# Editing a minibinder against a halobacterial thioredoxin domain

The starting design is a helical minibinder of 87 residues that rests its third, fourth and fifth helices against a thioredoxin domain-containing protein from Halobacteria. All structures and binding outcomes here are computed predictions, and none comes from an experiment.

Target, possibly one domain of the full protein: MTPRKLLTIAVLIAVLGFGYYSMNAAPVLSDHDYTYQGGIEWHEDPDEAIAVAEEQDKPVLVYYWTTWCTYCQEYDDNHYQNDEIRDELDEYVLLAINLDEPGPGASLAAEHEAAYPPQHVIMTADGDELSRLGGYVEEDRFLEELRAGVDSA

Starting design: RRKPERFSREFMYELFSEFMEEALREDPSLSVREFLRRFNRRYVEEYGQEELTRAVFRALRDERMQRRLRLYVFLRAVRRLLRRLRR

Binder residues Leu36, Arg37 and Asn40 in helix 3 and Thr53, Val56 and Phe57 in helix 4 gather around the target's Trp68. Binder Arg33 forms a salt bridge with target Asp31, while helix 5 lies along the target from Phe18 to Val28. Every edit is made to the binder.

## Isoleucine in place of Val56

Q: What does one more carbon do in helix 4?

A: The edit is expected to leave affinity about the same, so valine stays. Either side chain rests against the target's Trp68, and the larger one finds no new partner.

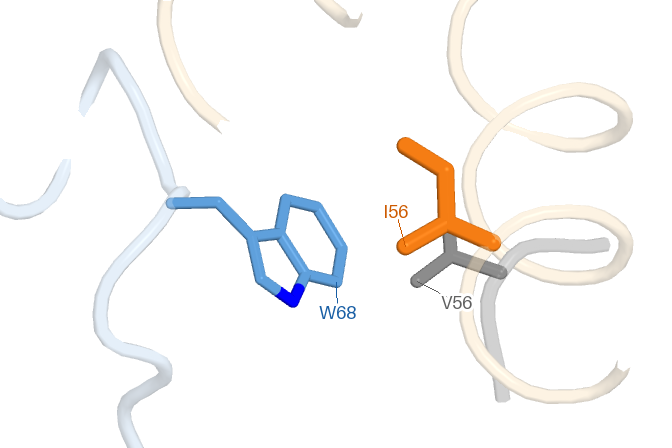
Isoleucine (orange) in place of Val56 (gray), with target Trp68 (blue). Only one of the repeated predictions is pictured each time, with dashes for its possible hydrogen bonds; some don't hold up in repeat predictions, and the text doesn't count them.

## Alanine in place of Gln49

Q: What happens when this helix 4 glutamine is trimmed to alanine?

A: Reduced affinity is expected, and the edit is dropped. Glutamine only grazes target Trp68, Tyr71 and Pro117, yet with alanine the binder cannot be placed reliably. Such light contacts do not explain the loss.

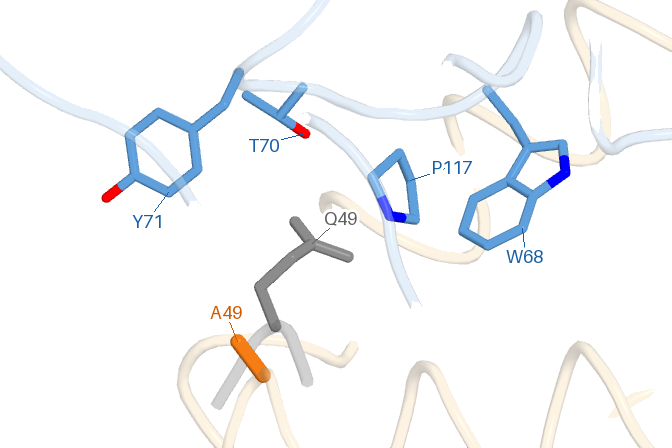
Alanine in place of Gln49, overlaid on the earlier pose, with target Trp68, Thr70, Tyr71 and Pro117.

## Arginine in place of Gln49

Q: How does a long, charged arginine fare at the same position?

A: It too is expected to reduce affinity, and glutamine stays. The binding pose again becomes uncertain. Since both a smaller and a larger residue lose, glutamine's size and neutral amide may suit this spot near target Tyr71.

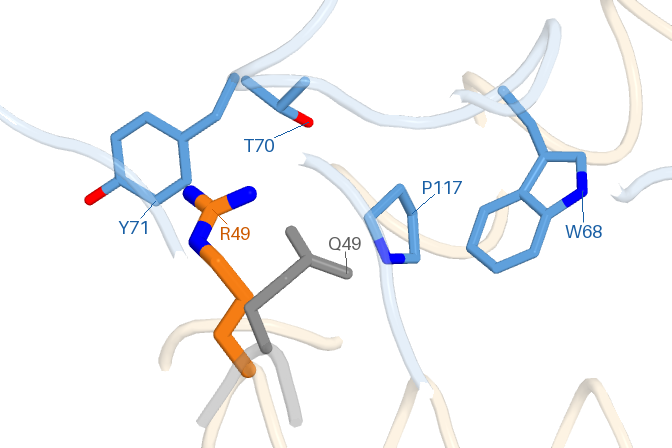
Arginine in place of Gln49, overlaid on the earlier pose, with target Trp68, Thr70, Tyr71 and Pro117.

## Tryptophan in place of Phe57

Q: What follows from enlarging this aromatic residue in helix 4?

A: Tryptophan is expected to reduce affinity and is not kept. Phenylalanine nestles against target Thr66, Trp68 and Leu99, whereas the edited design has no dependable pose. The double ring may be too bulky for that space.

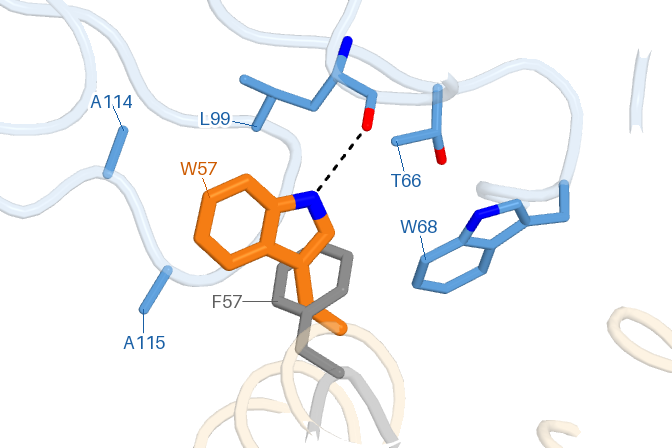
Tryptophan in place of Phe57, with target Thr66, Trp68, Leu99, Ala114 and Ala115.

## Phenylalanine in place of Leu69

Q: How does a ring compare with leucine in helix 5?

A: The prediction is for reduced affinity, so leucine remains. It leans on target Val28, and with phenylalanine no clear binding arrangement emerges. A rigid ring perhaps fits that small hydrophobic contact less well.

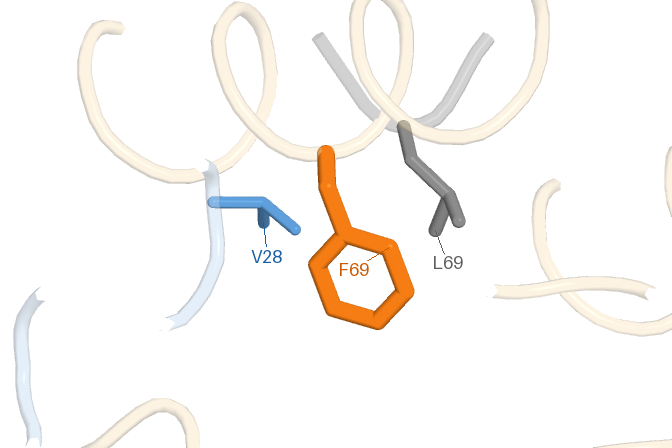
Phenylalanine in place of Leu69, with target Val28.

## Arginine in place of Val73

Q: What does a long, polar side chain do at this helix 5 position?

A: Arginine is expected to enhance affinity, making this the best design so far. Valine has no lasting contact with the target, but arginine hydrogen-bonds to the backbone of target Met23, Ala26 and Pro27 and lies against Met23. Its reach and multiple hydrogen-bond donors probably suit the carbonyls where the target's helix gives way to a loop. Nearby, binder Phe74 gains contact with target Leu16 and Tyr20, and binder Ala77 with target Met23.

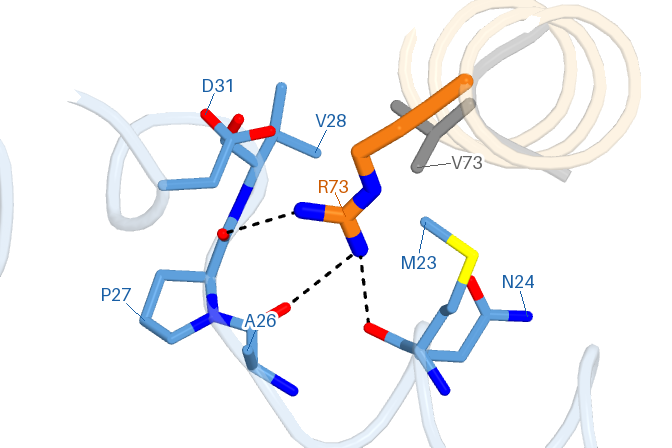
Arginine in place of Val73, with target Met23, Asn24, Ala26, Pro27 and Val28.

## Serine in place of Val44

Q: With Arg73 carried forward, what does a small, polar residue do in helix 3?

A: Enhanced affinity is expected, and serine is kept. Valine only brushes target Tyr71, and serine has no regular partner, so the effect may be indirect. Binder Glu50 and Arg54 gain hydrogen bonds to target Tyr116, and binder Gln49 meets target Thr70. In exchange, binder Asn40 lets go of target Trp68 and Thr70, and binder Thr53 of target Tyr116.

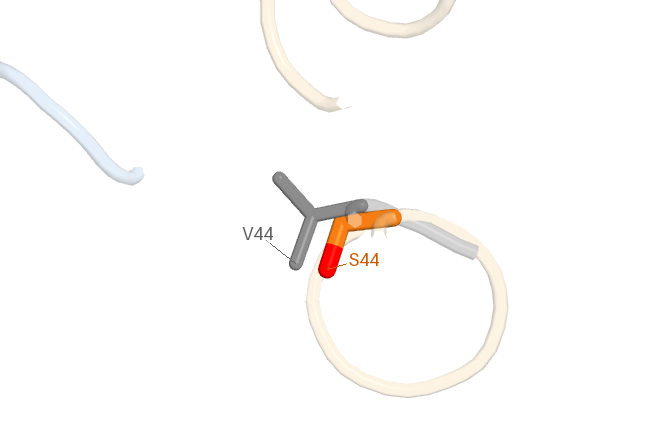
Serine in place of Val44, with the old binder overlaid on the new pose and no target residue near enough to draw.

## Glutamate in place of Arg73

Q: What if the charge at this helix 5 position is reversed?

A: Glutamate is expected to reduce affinity, so arginine stays. The hydrogen bonds to the target backbone vanish, leaving faint contact with target Tyr21 and Val28. A carboxylate cannot donate to carbonyls, nor can valine's side chain, which may be why arginine beats both. Other contacts shift too: helix 5 gains packing against target Phe18, while binder Glu50 loses its bond to target Tyr116.

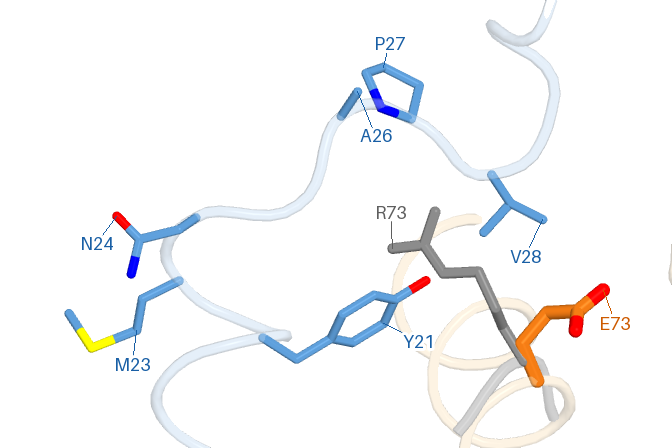
Glutamate in place of Arg73, with target Tyr21, Met23, Ala26, Pro27 and Val28.

## Phenylalanine in place of Arg37

Q: What comes of trading a charge for a ring in helix 3?

A: This edit is expected to enhance affinity and joins the best design so far. Arginine hydrogen-bonds to target Tyr36 and Gln73 and touches Trp68. Phenylalanine gives up those bonds but spreads across target Trp68, Cys69, Thr70 and Gln73, suggesting that this patch prefers broad packing. Binder Asn40 also regains target Trp68, and binder Gln49 switches from packing to hydrogen bonding with target Thr70.

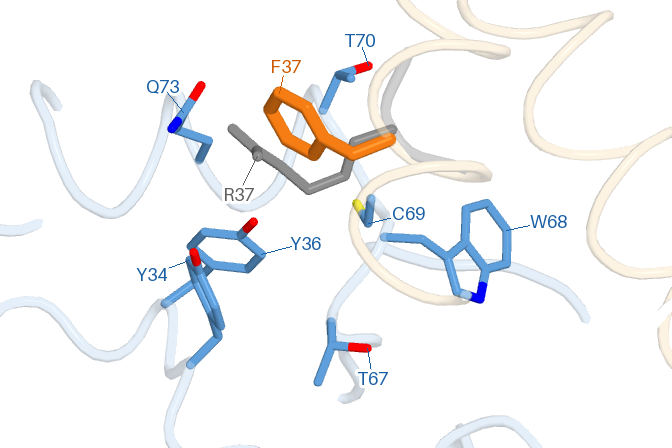
Phenylalanine in place of Arg37, with target Tyr36, Trp68, Cys69, Thr70 and Gln73.

## Isoleucine in place of Val56, revisited

Q: How does this helix 4 edit fare in a binder carrying Phe37, Ser44 and Arg73?

A: Here it is expected to enhance affinity, and it is carried forward. Isoleucine, like valine, sits against target Trp68. Binder Phe37 now reaches target Tyr36, and binder Asn40 leaves target Trp68 to pack and hydrogen-bond with Thr70. The same edit was neutral earlier, so the value of the extra carbon seems to depend on the surrounding design.

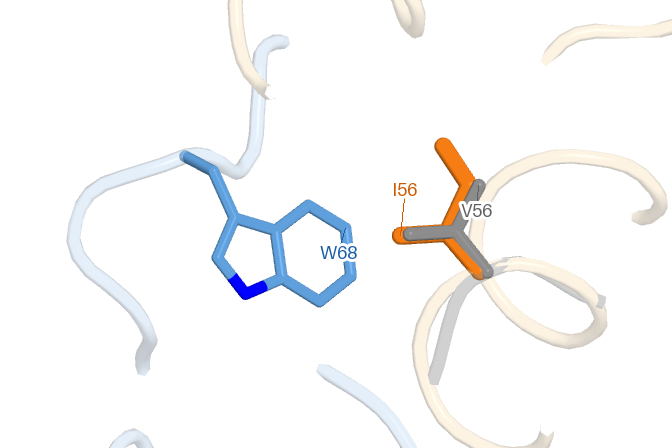
Isoleucine in place of Val56, with target Trp68.

## Glycine in place of Arg33

Q: What happens when this helix 3 side chain is removed?

A: Glycine is expected to reduce affinity and is discarded. Arginine lies along target Leu29, Tyr34 and Thr67, hydrogen-bonding to Tyr36 and the Thr67 backbone. Glycine scarcely reaches target Leu29, Thr67 and Trp68, and may also loosen the helix. New contacts from binder Asn40 and Arg70 apparently do not compensate.

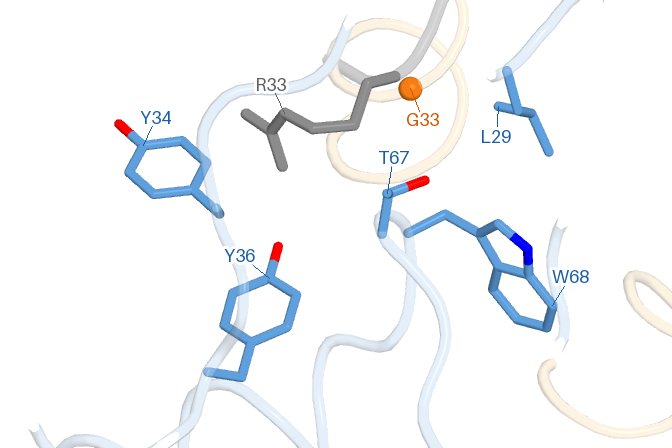
Glycine in place of Arg33, with target Leu29, Tyr34, Tyr36, Thr67 and Trp68.

## Threonine in place of Ser31

Q: What does an added methyl group do in the loop before helix 3?

A: Expected affinity holds about steady, and serine stays. Neither residue engages the target consistently. Binder Phe74 loses contact with target Met23, at no evident cost.

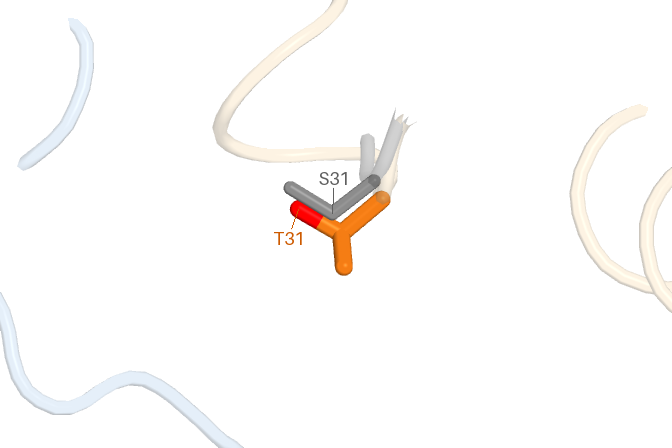
Threonine in place of Ser31, with no target residue near enough to draw.

## Glutamine in place of Arg41

Q: How does a neutral amide compare with this helix 3 arginine?

A: Little change in affinity is expected, so the edit is not adopted. Both side chains merely skim target Thr70, suggesting that the charge adds little there.

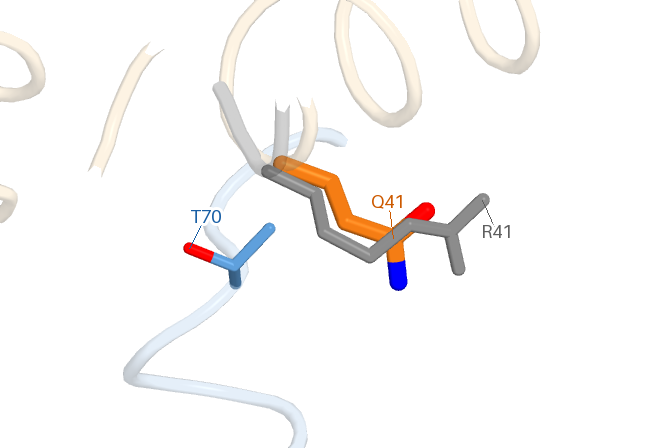
Glutamine in place of Arg41, with target Thr70.

## Valine in place of Arg79

Q: What does a short, hydrophobic residue do further along helix 5?

A: Valine leaves predicted affinity much as it was, and arginine remains. Neither keeps up any contact with the target.

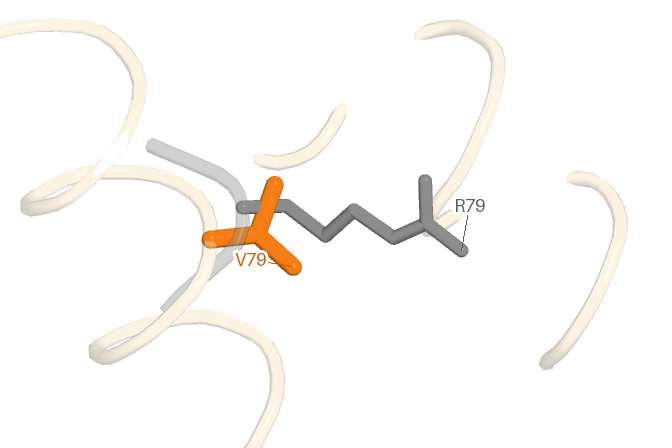
Valine in place of Arg79, with no target residue near enough to draw.

## Arginine in place of Glu5

Q: What follows from reversing a charge in helix 1?

A: Affinity is expected to stay about level, and glutamate is retained. With either charge, this position has no stable partner on the target.

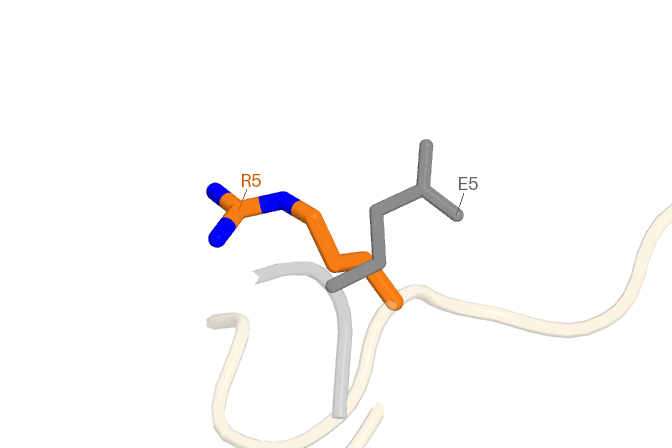
Arginine in place of Glu5, with no target residue near enough to draw.

## Proline in place of Lys3

Q: How does proline fare near the start of helix 1?

A: The predicted effect on affinity is negligible, so lysine stays. Neither residue settles against the target, and a helix's first turn often tolerates proline.

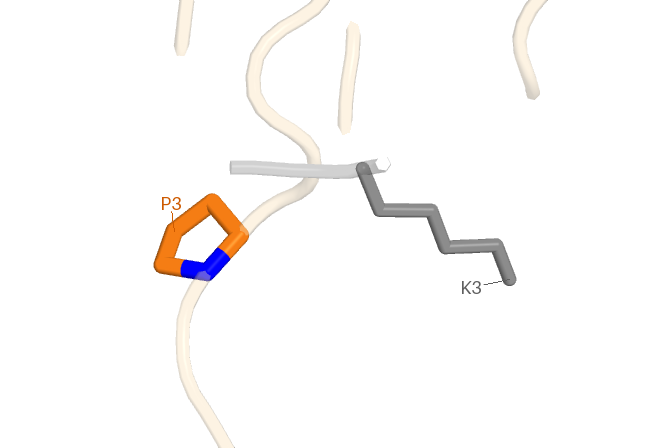
Proline in place of Lys3, with the old binder overlaid on the new pose and no target residue near enough to draw.

## Isoleucine in place of Arg33

Q: How does a branched, hydrophobic residue compare with this helix 3 arginine?

A: Isoleucine is expected to reduce affinity sharply and is rejected. It still meets target Leu29 and Thr67 and adds His32, but loses Tyr34 and the hydrogen bonds to Tyr36 and Thr67. Binder Phe37 also parts from target Tyr36, although binder Asn40 gains a bond to the target's Trp68 backbone. Together with the glycine design, this suggests that the position needs arginine's reach and polar tip more than bulk alone.

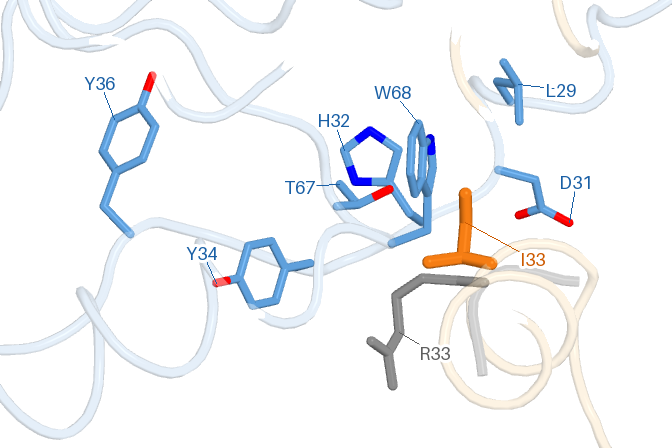
Isoleucine in place of Arg33, with target Leu29, His32, Tyr34, Tyr36 and Thr67.

## The best design overall

The best design has phenylalanine in place of Arg37, serine in place of Val44, isoleucine in place of Val56 and arginine in place of Val73. Together these edits are expected to enhance affinity greatly over the start, and the interface is predicted with confidence.

Final design: RRKPERFSREFMYELFSEFMEEALREDPSLSVREFLFRFNRRYSEEYGQEELTRAIFRALRDERMQRRLRLYRFLRAVRRLLRRLRR

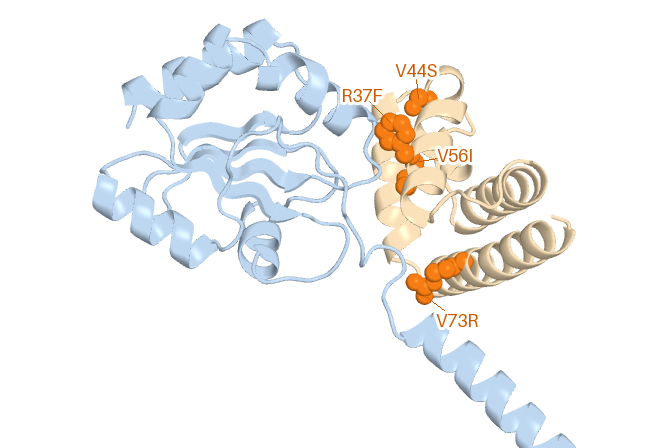
The final complex, with the target pale blue, the binder pale orange and the side chains that differ from the start as orange spheres.

## What this target wants from a binder

The predictions favor a largely hydrophobic cradle for the target's Trp68, formed by binder Leu36, Phe37, Thr53, Ile56, Phe57 and Leu60. Binder Val32 and Leu69 add aliphatic packing against target Val28.

Around that core, they favor long hydrogen-bond donors: binder Arg33 for target Tyr36 and Thr67, and binder Arg73 for the target backbone at Met23, Ala26 and Pro27. Binder Gln49 ends up bonded to target Thr70 and Glu74, binder Asn40 to target Thr70, and binder Arg54 to target Tyr116. Serine is preferred to valine at binder position 44, probably indirectly.

In the binder, the predictions argue against tryptophan at 57, phenylalanine at 69, alanine or arginine at 49, glutamate at 73, and glycine or especially isoleucine at 33.